Mutations in a nanobody directed at a bacterial thioredoxin family protein

The nanobody covered a patch of loop and strand on its target, a bacterial thioredoxin family protein. The loop offered backbone groups and polar side chains for hydrogen bonding, while the adjoining strands presented hydrophobic side chains.

Target sequence: MKITILHNKTCNIWRTTKGIIETILKESNLSAEIEEIAVANDAEAQEHHFAGSPQVLIDGQDIDPMARKVTNYHESGCRFYIWKDKLHEGPPKEMLEEAILNKK

Starting nanobody sequence: QWQLVESGGGLVQAGGSLRLSCTASGFTFSDYNMGWYRQTAGNEREWVAFILTNGITSYADSVKGRFTISRDNAKNTVYLQMNSLKPEDTAVYYCAAHSGRLTNSPGSAAYWGQGTPVTVSS

Folding the sequences together gives this model.
């Protein structure tokens, strides 16, 4: 399993997201390769199909189905996640657990 | 051709209220998450509020408790009720439509309105 965390420089939430992922892996006794990609500009956002900071891919696929149809990539901004009828400033732990534990 | 048209802006005293409207055409309105942004001279557009296709709302901290976003899919219209207005709310207000992802960056919007100016005098 490969987990990729893409982020920009202006939204620091990705550090919390990484910590949550590491906690899930430890609590579940799972191993995964964790890759971090810093997206510096719109050209890199286009290259990586960057859907906003933080972005979490599991084996190359964004954990959020809502982002998979996005084609207008850009580097800036903080990404919101929708989980159980609430808006979050990063993927909540339950969303990450569901994506990680169902992918093994 | 898609279109978003804002209305309802104007001059209002501090503590007053305004209701902005944004009417959509040329795309399936009920499939889009809608947002309001605002812009002061020399600055980038600032996110104010979102309303999702399922009715979930979110607000910037600076407007929580004072502004209410709502939508009427039958009329292809999104609203921003602005109460307890402050001079710092003075800006041009823009309606935006978002397909799929949500970021507070102006760059994530698929469609934009032309803007409606709001001036709040002290």
């Amino acid at each position: 399993m490969k987990i990729t965390i893409l982020h920009n420089k202006t939204c620091n939430i990705w550090r919390t997201t990484k910590g949550i992922i590491e906690t899930i892996l430890k609590e579940s006794n799972l191993s995964a390769e964790i890759e971090e990609i810093a997206v510096a500009n719109d050209a890199e956002a286009q290259e990586h199909h960057f859907a906003g900071s933080p972005q979490v891919l599991i084996d190359g696929q964004d954990i959020d189905p809502m982002a998979r149809k996005v084609t207008n990539y850009h580097e800036s901004g903080c990404r919101f996640y929708i989980w159980k009828d609430k808006l979050h400033e990063g993927p909540p732990k339950e969303m990450l657990e569901e994506a990680i534990l169902n992918k093994k | 051709q898609w279109q978003l048209v804002e209305s309802g802006g104007g001059l209002v005293q501090a503590g007053g209220s305004l209701r902005l409207s944004c009417t959509a055409s040329g795309f399936t309105f009920s499939d889009y998450n809608m947002g309001w942004y605002r812009q002061t001279a020399g600055n980038e557009r600032e996110w104010v509020a979102f309303i999702l296709t399922n009715g979930i709302t979110s607000y910037a901290d600076s407007v929580k408790g004072r502004f209410t976003i709502s939508r009427d899919n039958a009329k292809n219209t999104v609203y921003l009720q602005m109460n307890s207005l402050k001079p710092e709310d003075t800006a041009v207000y823009y309606c935006a439509a978002h397909s799929g992802r949500l970021t507070n960056s102006p760059g994530s919007a698929a469609y934009w309105g032309q803007g409606t100016p709001v001036t709040v005098s002290s």

Residues are numbered sequentially along each chain, without an antibody numbering scheme. In the starting binder, framework residue W47 and the second complementarity-determining region (CDR2) lay against target F80, I82, D85 and L87, while CDR3 followed the target from V70 to F80. All structures and changes in binding described here were computed, not measured.

Candidate 1. The mutation G100D put an aspartate in CDR3, replacing a glycine that had no lasting contact with the target. This binder was predicted to outbind the starting design, and G100D was carried forward. D100 only grazed target M66, K69 and V70, so the contacts explained little. Its negative charge may have suited the nearby lysine, or the loss of glycine may have stiffened the loop.

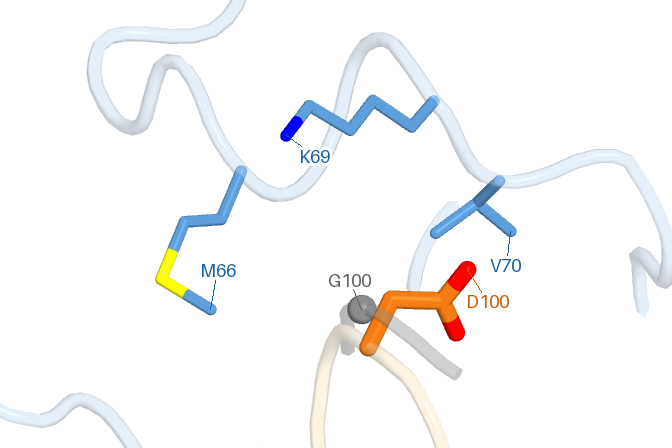
G100D is shown with the old residue in gray, the new side chain in orange and target M66, K69 and V70 in blue. Each close-up shows one of several predicted models, with close polar atoms joined by dashes; the text counts only contacts that most of the models share.

Candidate 2. I56R in CDR2 was combined with L102F in CDR3. I56 had rested against target D85, K86 and L87, while L102 had packed against target F80 and shared a backbone hydrogen bond with it. The pair left the modelled hold on the target far looser than that of the best design so far and was dropped. No reliable bound arrangement emerged, so neither the added charge nor the bulkier ring could be singled out.

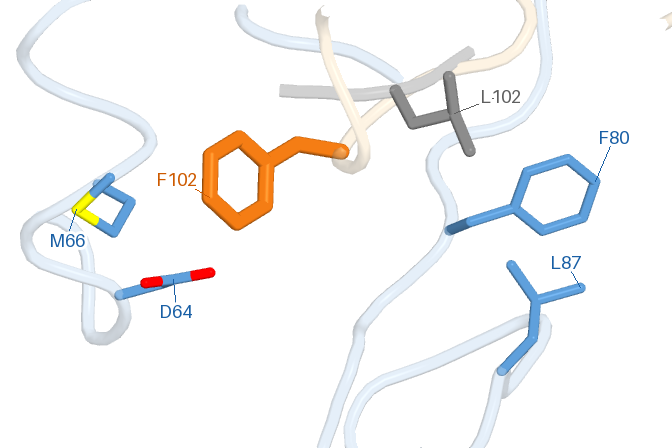
L102F is shown with target D64, M66, F80 and L87.

Candidate 3. R101N and G107Q both altered CDR3. R101 had lain against target V70 and hydrogen-bonded to the A51 backbone and to both backbone and side chain of N72. The G107 backbone had bonded to target N72 and H74. Predicted binding improved greatly, and both mutations were kept. N101 retained the contacts with V70 and the N72 backbone. Q107 kept the backbone bond to N72, packed against H74 and added hydrogen bonds to target D42 and S76, while binder S105 settled against S76. The glutamine's reach plausibly helped, although the gain belonged to the pair.

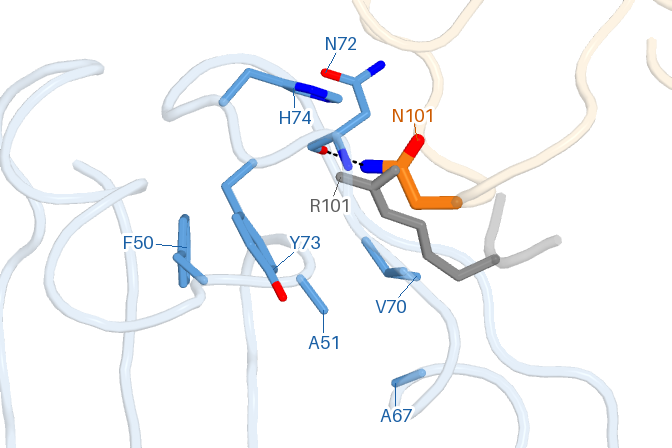
R101N is shown with target residues including A51, V70, N72 and H74.

Candidate 4. I56E was paired with S105F. In CDR2, I56 had touched target D85 and K86, and in CDR3, S105 had both packed against and hydrogen-bonded to target S76. Computed affinity moved sharply downward, and candidate 3 remained the best design so far. The binder could not be placed with confidence. Glutamate may have been repelled by D85, and phenylalanine lacked the serine's hydroxyl, but the two effects were not separated.

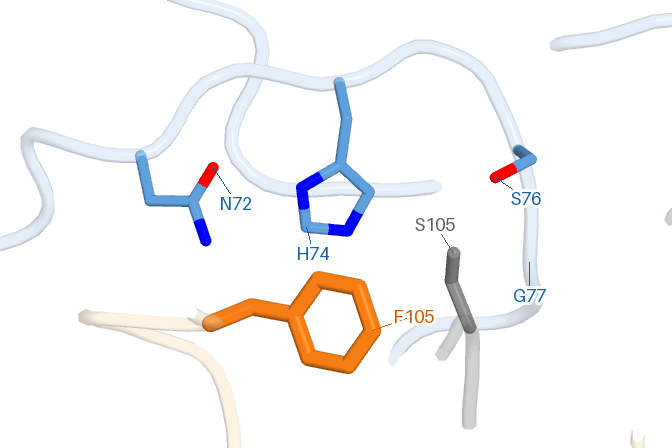
S105F is laid onto the earlier design's pose, with target N72, H74, S76 and G77.

Candidate 5. S58K lengthened a CDR2 residue that had touched target L87. Its predicted effect on binding was favorable, and it joined the best design so far. K58 kept the L87 contact and also reached target F80. The likely benefit lay in the lysine's hydrocarbon stem, which could cover more of this hydrophobic patch than serine could.

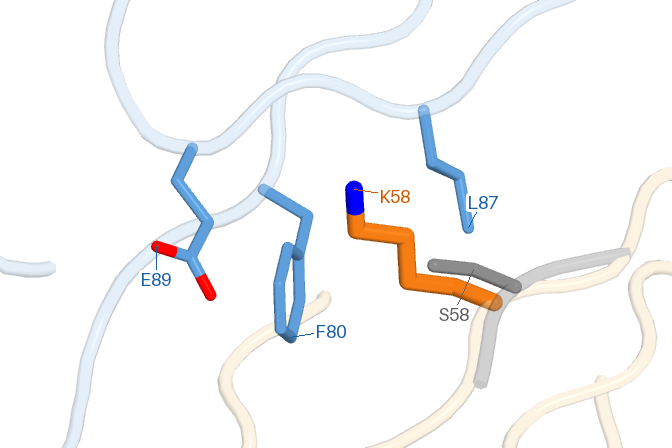
S58K is shown with target F80, L87 and E89.

Candidate 6. F50H in CDR2 and N104I in CDR3 changed two binder residues that had leaned on target F80. N104 had also packed against target C78 and bonded to its backbone through both main chain and side chain. Incorporating the pair was predicted to reduce affinity greatly, and it was set aside. No dependable complex was obtained. A more polar ring beside F80 and the loss of the amide beside C78 were both plausible causes.

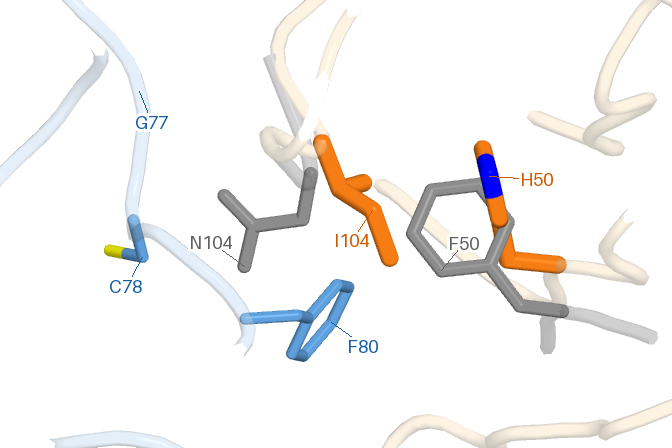
N104I and F50H are shown with target G77, C78 and F80.

Candidate 7. D100N and N101G changed neighbors in CDR3. By this stage D100 lay against target V70 and N72 and hydrogen-bonded to the T71 side chain and the backbones of T71 and N72. N101 touched V70 and bonded to the N72 backbone. The binder was predicted to underperform the best design so far and was not kept. N100 touched only target K69, G101 had no stable contact, and binder L102 lost its packing against target F80. Removing a charge while adding flexibility may have unsettled this stretch.

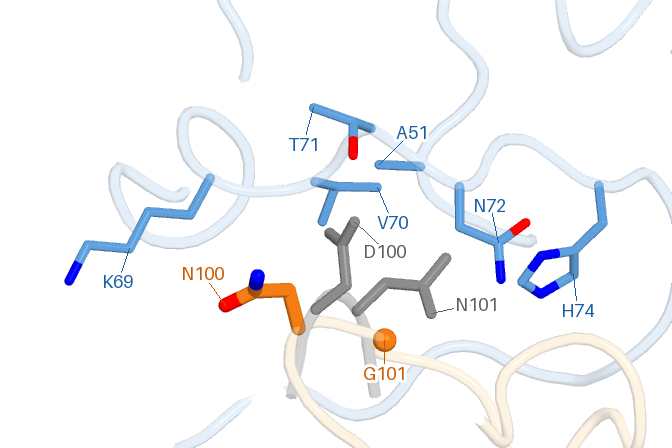
D100N and N101G are shown with target residues including K69, V70, T71 and N72.

Candidate 8. L102T was combined with S108R, also in CDR3. L102 had bonded to the backbone of target F80 and packed against F80 and L87, whereas S108 had only brushed target N72 and H74. The mutations left the predicted grip much looser, and neither was retained. The placement of the binder was uncertain. Reduced hydrophobic packing at 102, crowding at 108, or both could have been responsible.

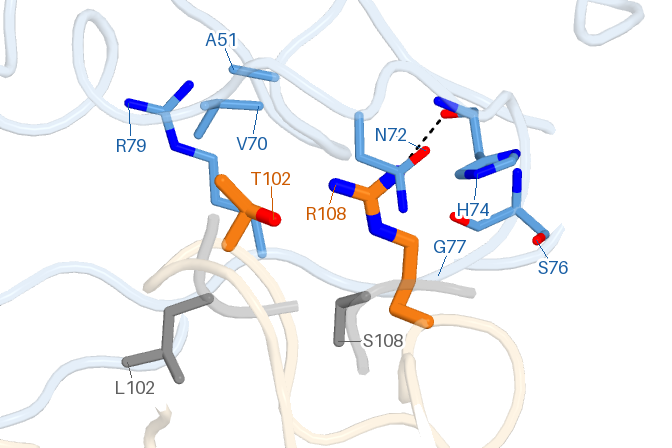
L102T and S108R are shown with target residues including V70, N72, H74 and R79.

Candidate 9. S105Y replaced the small CDR3 residue that had nestled against target S76 and hydrogen-bonded to it. Modelled binding worsened greatly, so serine stayed. No trustworthy pose was found. Since tyrosine also carries a hydroxyl, the likely difficulty was the size of its ring, a reading consistent with the phenylalanine in candidate 4.

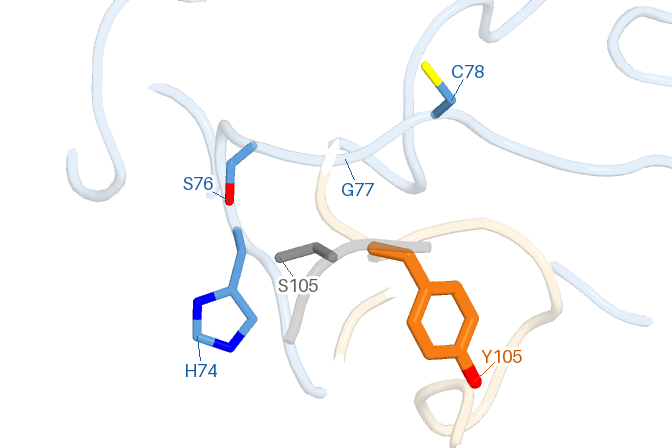
S105Y is shown with target H74, S76, G77 and C78.

Candidate 10. L102V shortened the leucine that had spanned target F80 and L87. Predicted affinity moved downward, and leucine was retained. V102 preserved the backbone hydrogen bond and the packing with F80 but no longer reached L87. Hydrophobic character alone thus appeared insufficient, with the leucine's extra carbon probably needed to touch both residues.

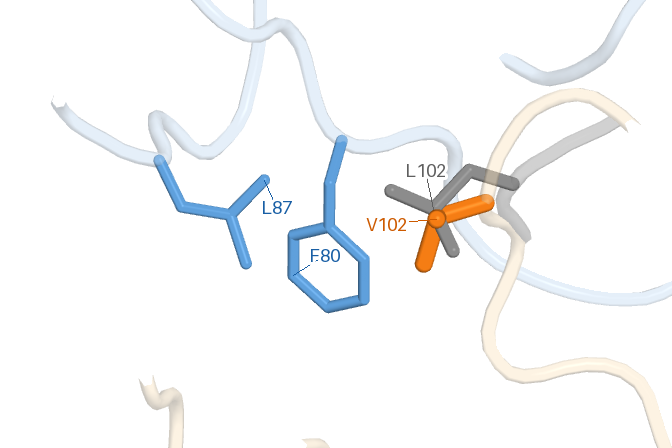
L102V is shown with target F80 and L87.

Candidate 11. N101T replaced the asparagine that had touched target V70 and bonded to the N72 backbone. The computed effect on binding was unfavorable, and the mutation was dropped. T101 lost both contacts and merely grazed target F80. Binder L102 shifted its packing from F80 to target M66 and A67, binder L52 and I56 left target L87, and binder K58 met target E89. The shorter, branched threonine apparently could not stand in for the amide, allowing the interface to shift.

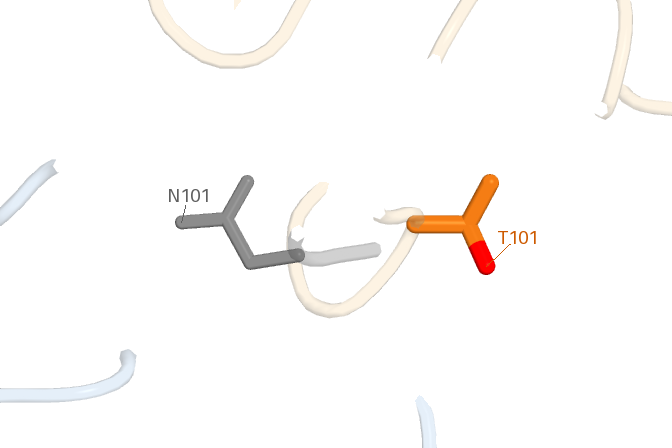
N101T is shown with the old binder laid onto the new pose and no target residue close enough to be drawn.

Candidate 12. Q107Y replaced the glutamine that had hydrogen-bonded to target D42, S76 and N72 and rested on H74. Incorporating it was expected to reduce affinity greatly, so glutamine stayed. Y107 packed against H74 and bonded through its backbone to N72 and H74, but the bonds to D42 and S76 vanished. Binder N101 and T103 lost their bonds to N72 and H74, respectively, and S105 lost its packing against S76, although K58 gained contact with target E89. The glutamine amide therefore seemed to support a wider polar network.

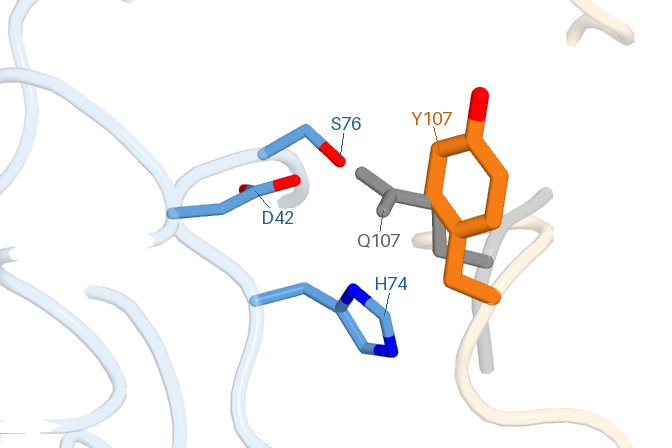
Q107Y is shown with target D42, H74 and S76.

Candidate 13. I56T put a smaller, polar residue where isoleucine had lain against target D85, K86 and L87. In the prediction, this binder fell short of the best design so far, and it was set aside. T56 still touched K86 and L87 and formed a hydrogen bond to the D85 backbone, while binder K58 reached target E89. The new bond probably did not repay the lost hydrophobic packing, since a hydroxyl must give up a bond to water to form one.

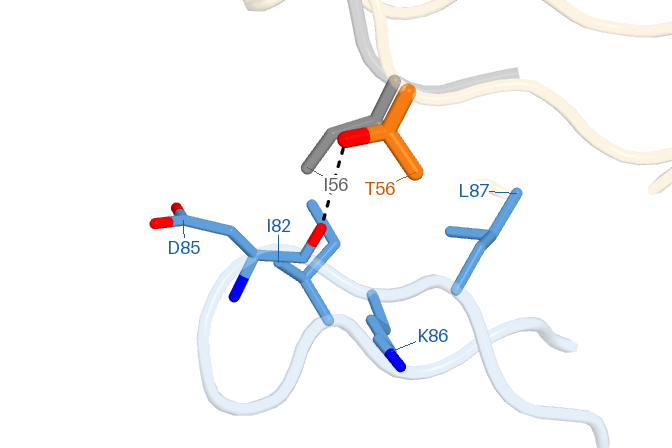
I56T is shown with target I82, D85, K86 and L87.

Candidate 14. S108E introduced a longer, acidic side chain where serine had only skimmed target N72 and H74. Predicted binding worsened greatly, and the mutation was discarded. E108 touched the same residues just as lightly. Elsewhere, binder N101 and T103 lost their bonds to N72 and H74, and S105 lost its packing against target S76, although Q107 gained a bond to H74 and K58 met target E89. The cost seemed indirect, with the added size or charge disturbing the rest of CDR3.

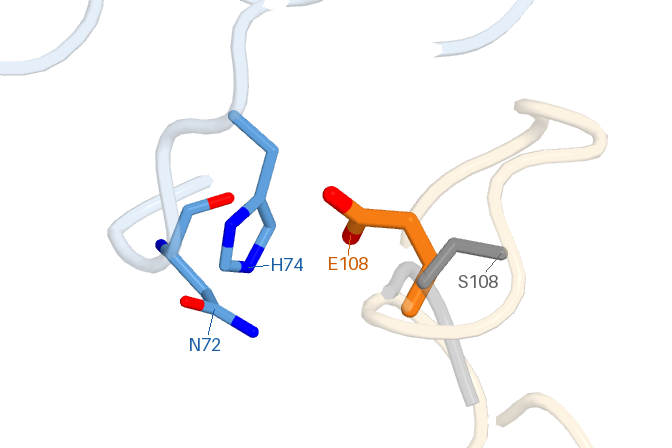
S108E is shown with target N72 and H74.

Candidate 15. S108N placed a neutral amide at the same position, on the fringe of target N72 and H74. Modelled affinity moved downward, and serine again remained. N108 packed against H74, but binder N101 lost its bond to the N72 backbone. Because glutamate had cost the same bond, a larger side chain appeared to disturb the loop even without a charge.

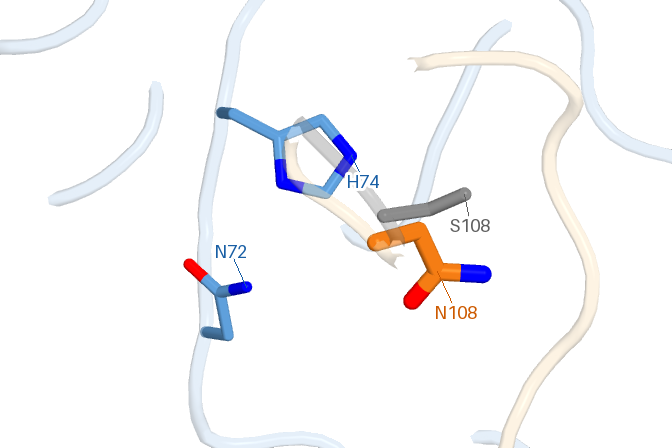
S108N is shown with target N72 and H74.

Candidate 16. N104V replaced the asparagine that had bonded to the backbone of target C78 and packed against C78 and F80. Its predicted effect was strongly unfavorable, and it was not kept. V104 made no persistent contact. Binder W47 left target F80, L52 left target L87, and T103 traded its bond to target H74 for packing against G77. A new salt bridge between binder K58 and target E89 did not compensate. The asparagine had probably anchored CDR3 to the target backbone.

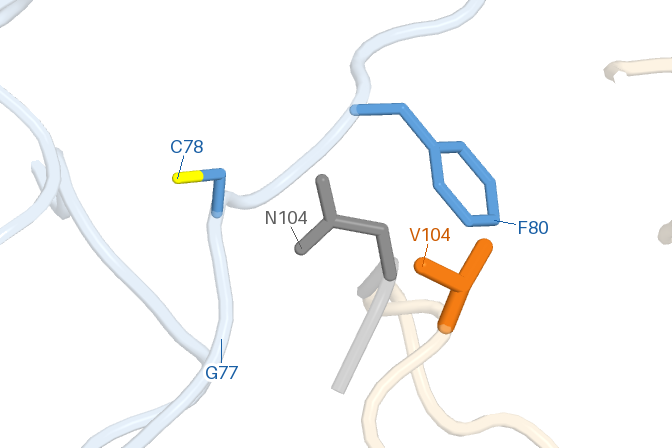
N104V is shown with target G77, C78 and F80.

Candidate 17. N101R restored the starting arginine, and N104A trimmed an asparagine to a methyl group. N101 had engaged target V70 and N72, and N104 had engaged target C78 and F80. Incorporating both was predicted to reduce affinity greatly, and neither was adopted. The model gave no convincing bound structure. Loss of the amide at 104 fitted the earlier results there, but its share could not be separated from the arginine's.

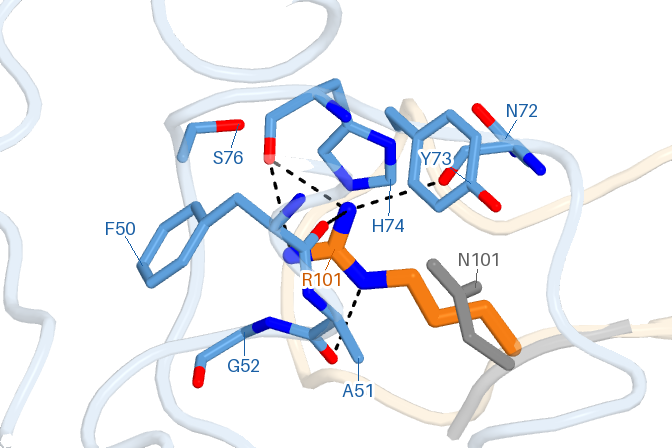
N101R is shown with target residues including A51, G52, N72 and H74.

The best design overall was candidate 5, carrying S58K, G100D, R101N and G107Q. It was predicted to bind far better than the starting nanobody, and its interface was modelled with confidence.

Final nanobody sequence: QWQLVESGGGLVQAGGSLRLSCTASGFTFSDYNMGWYRQTAGNEREWVAFILTNGITKYADSVKGRFTISRDNAKNTVYLQMNSLKPEDTAVYYCAAHSDNLTNSPQSAAYWGQGTPVTVSS

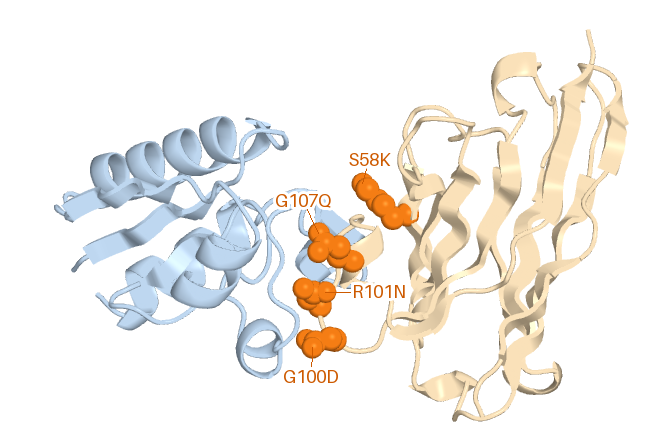
The final complex is shown with the target in pale blue, the binder in pale orange and the side chains that differ from the start as orange spheres.

On the target's strands, the predictions favored hydrophobic cover: binder W47 and F50 against target F80, L52 against I82 and L87, and isoleucine at 56 along D85 to L87. Positions 58 and 102 did best with side chains long enough to touch both F80 and L87, here lysine and leucine. Along the target's loop, the predictions favored closely fitted polar groups. These were binder D100 and N101 beside target V70 to N72, T103 at H74, the N104 amide on the C78 backbone, and the Q107 amide bridging D42 and S76, with small serines at 105 and 108. They argued against aromatic rings at 105 or 107, larger residues at 108, shorter ones at 56 or 102, and loss of the asparagine at 101 or 104, even when new contacts appeared elsewhere.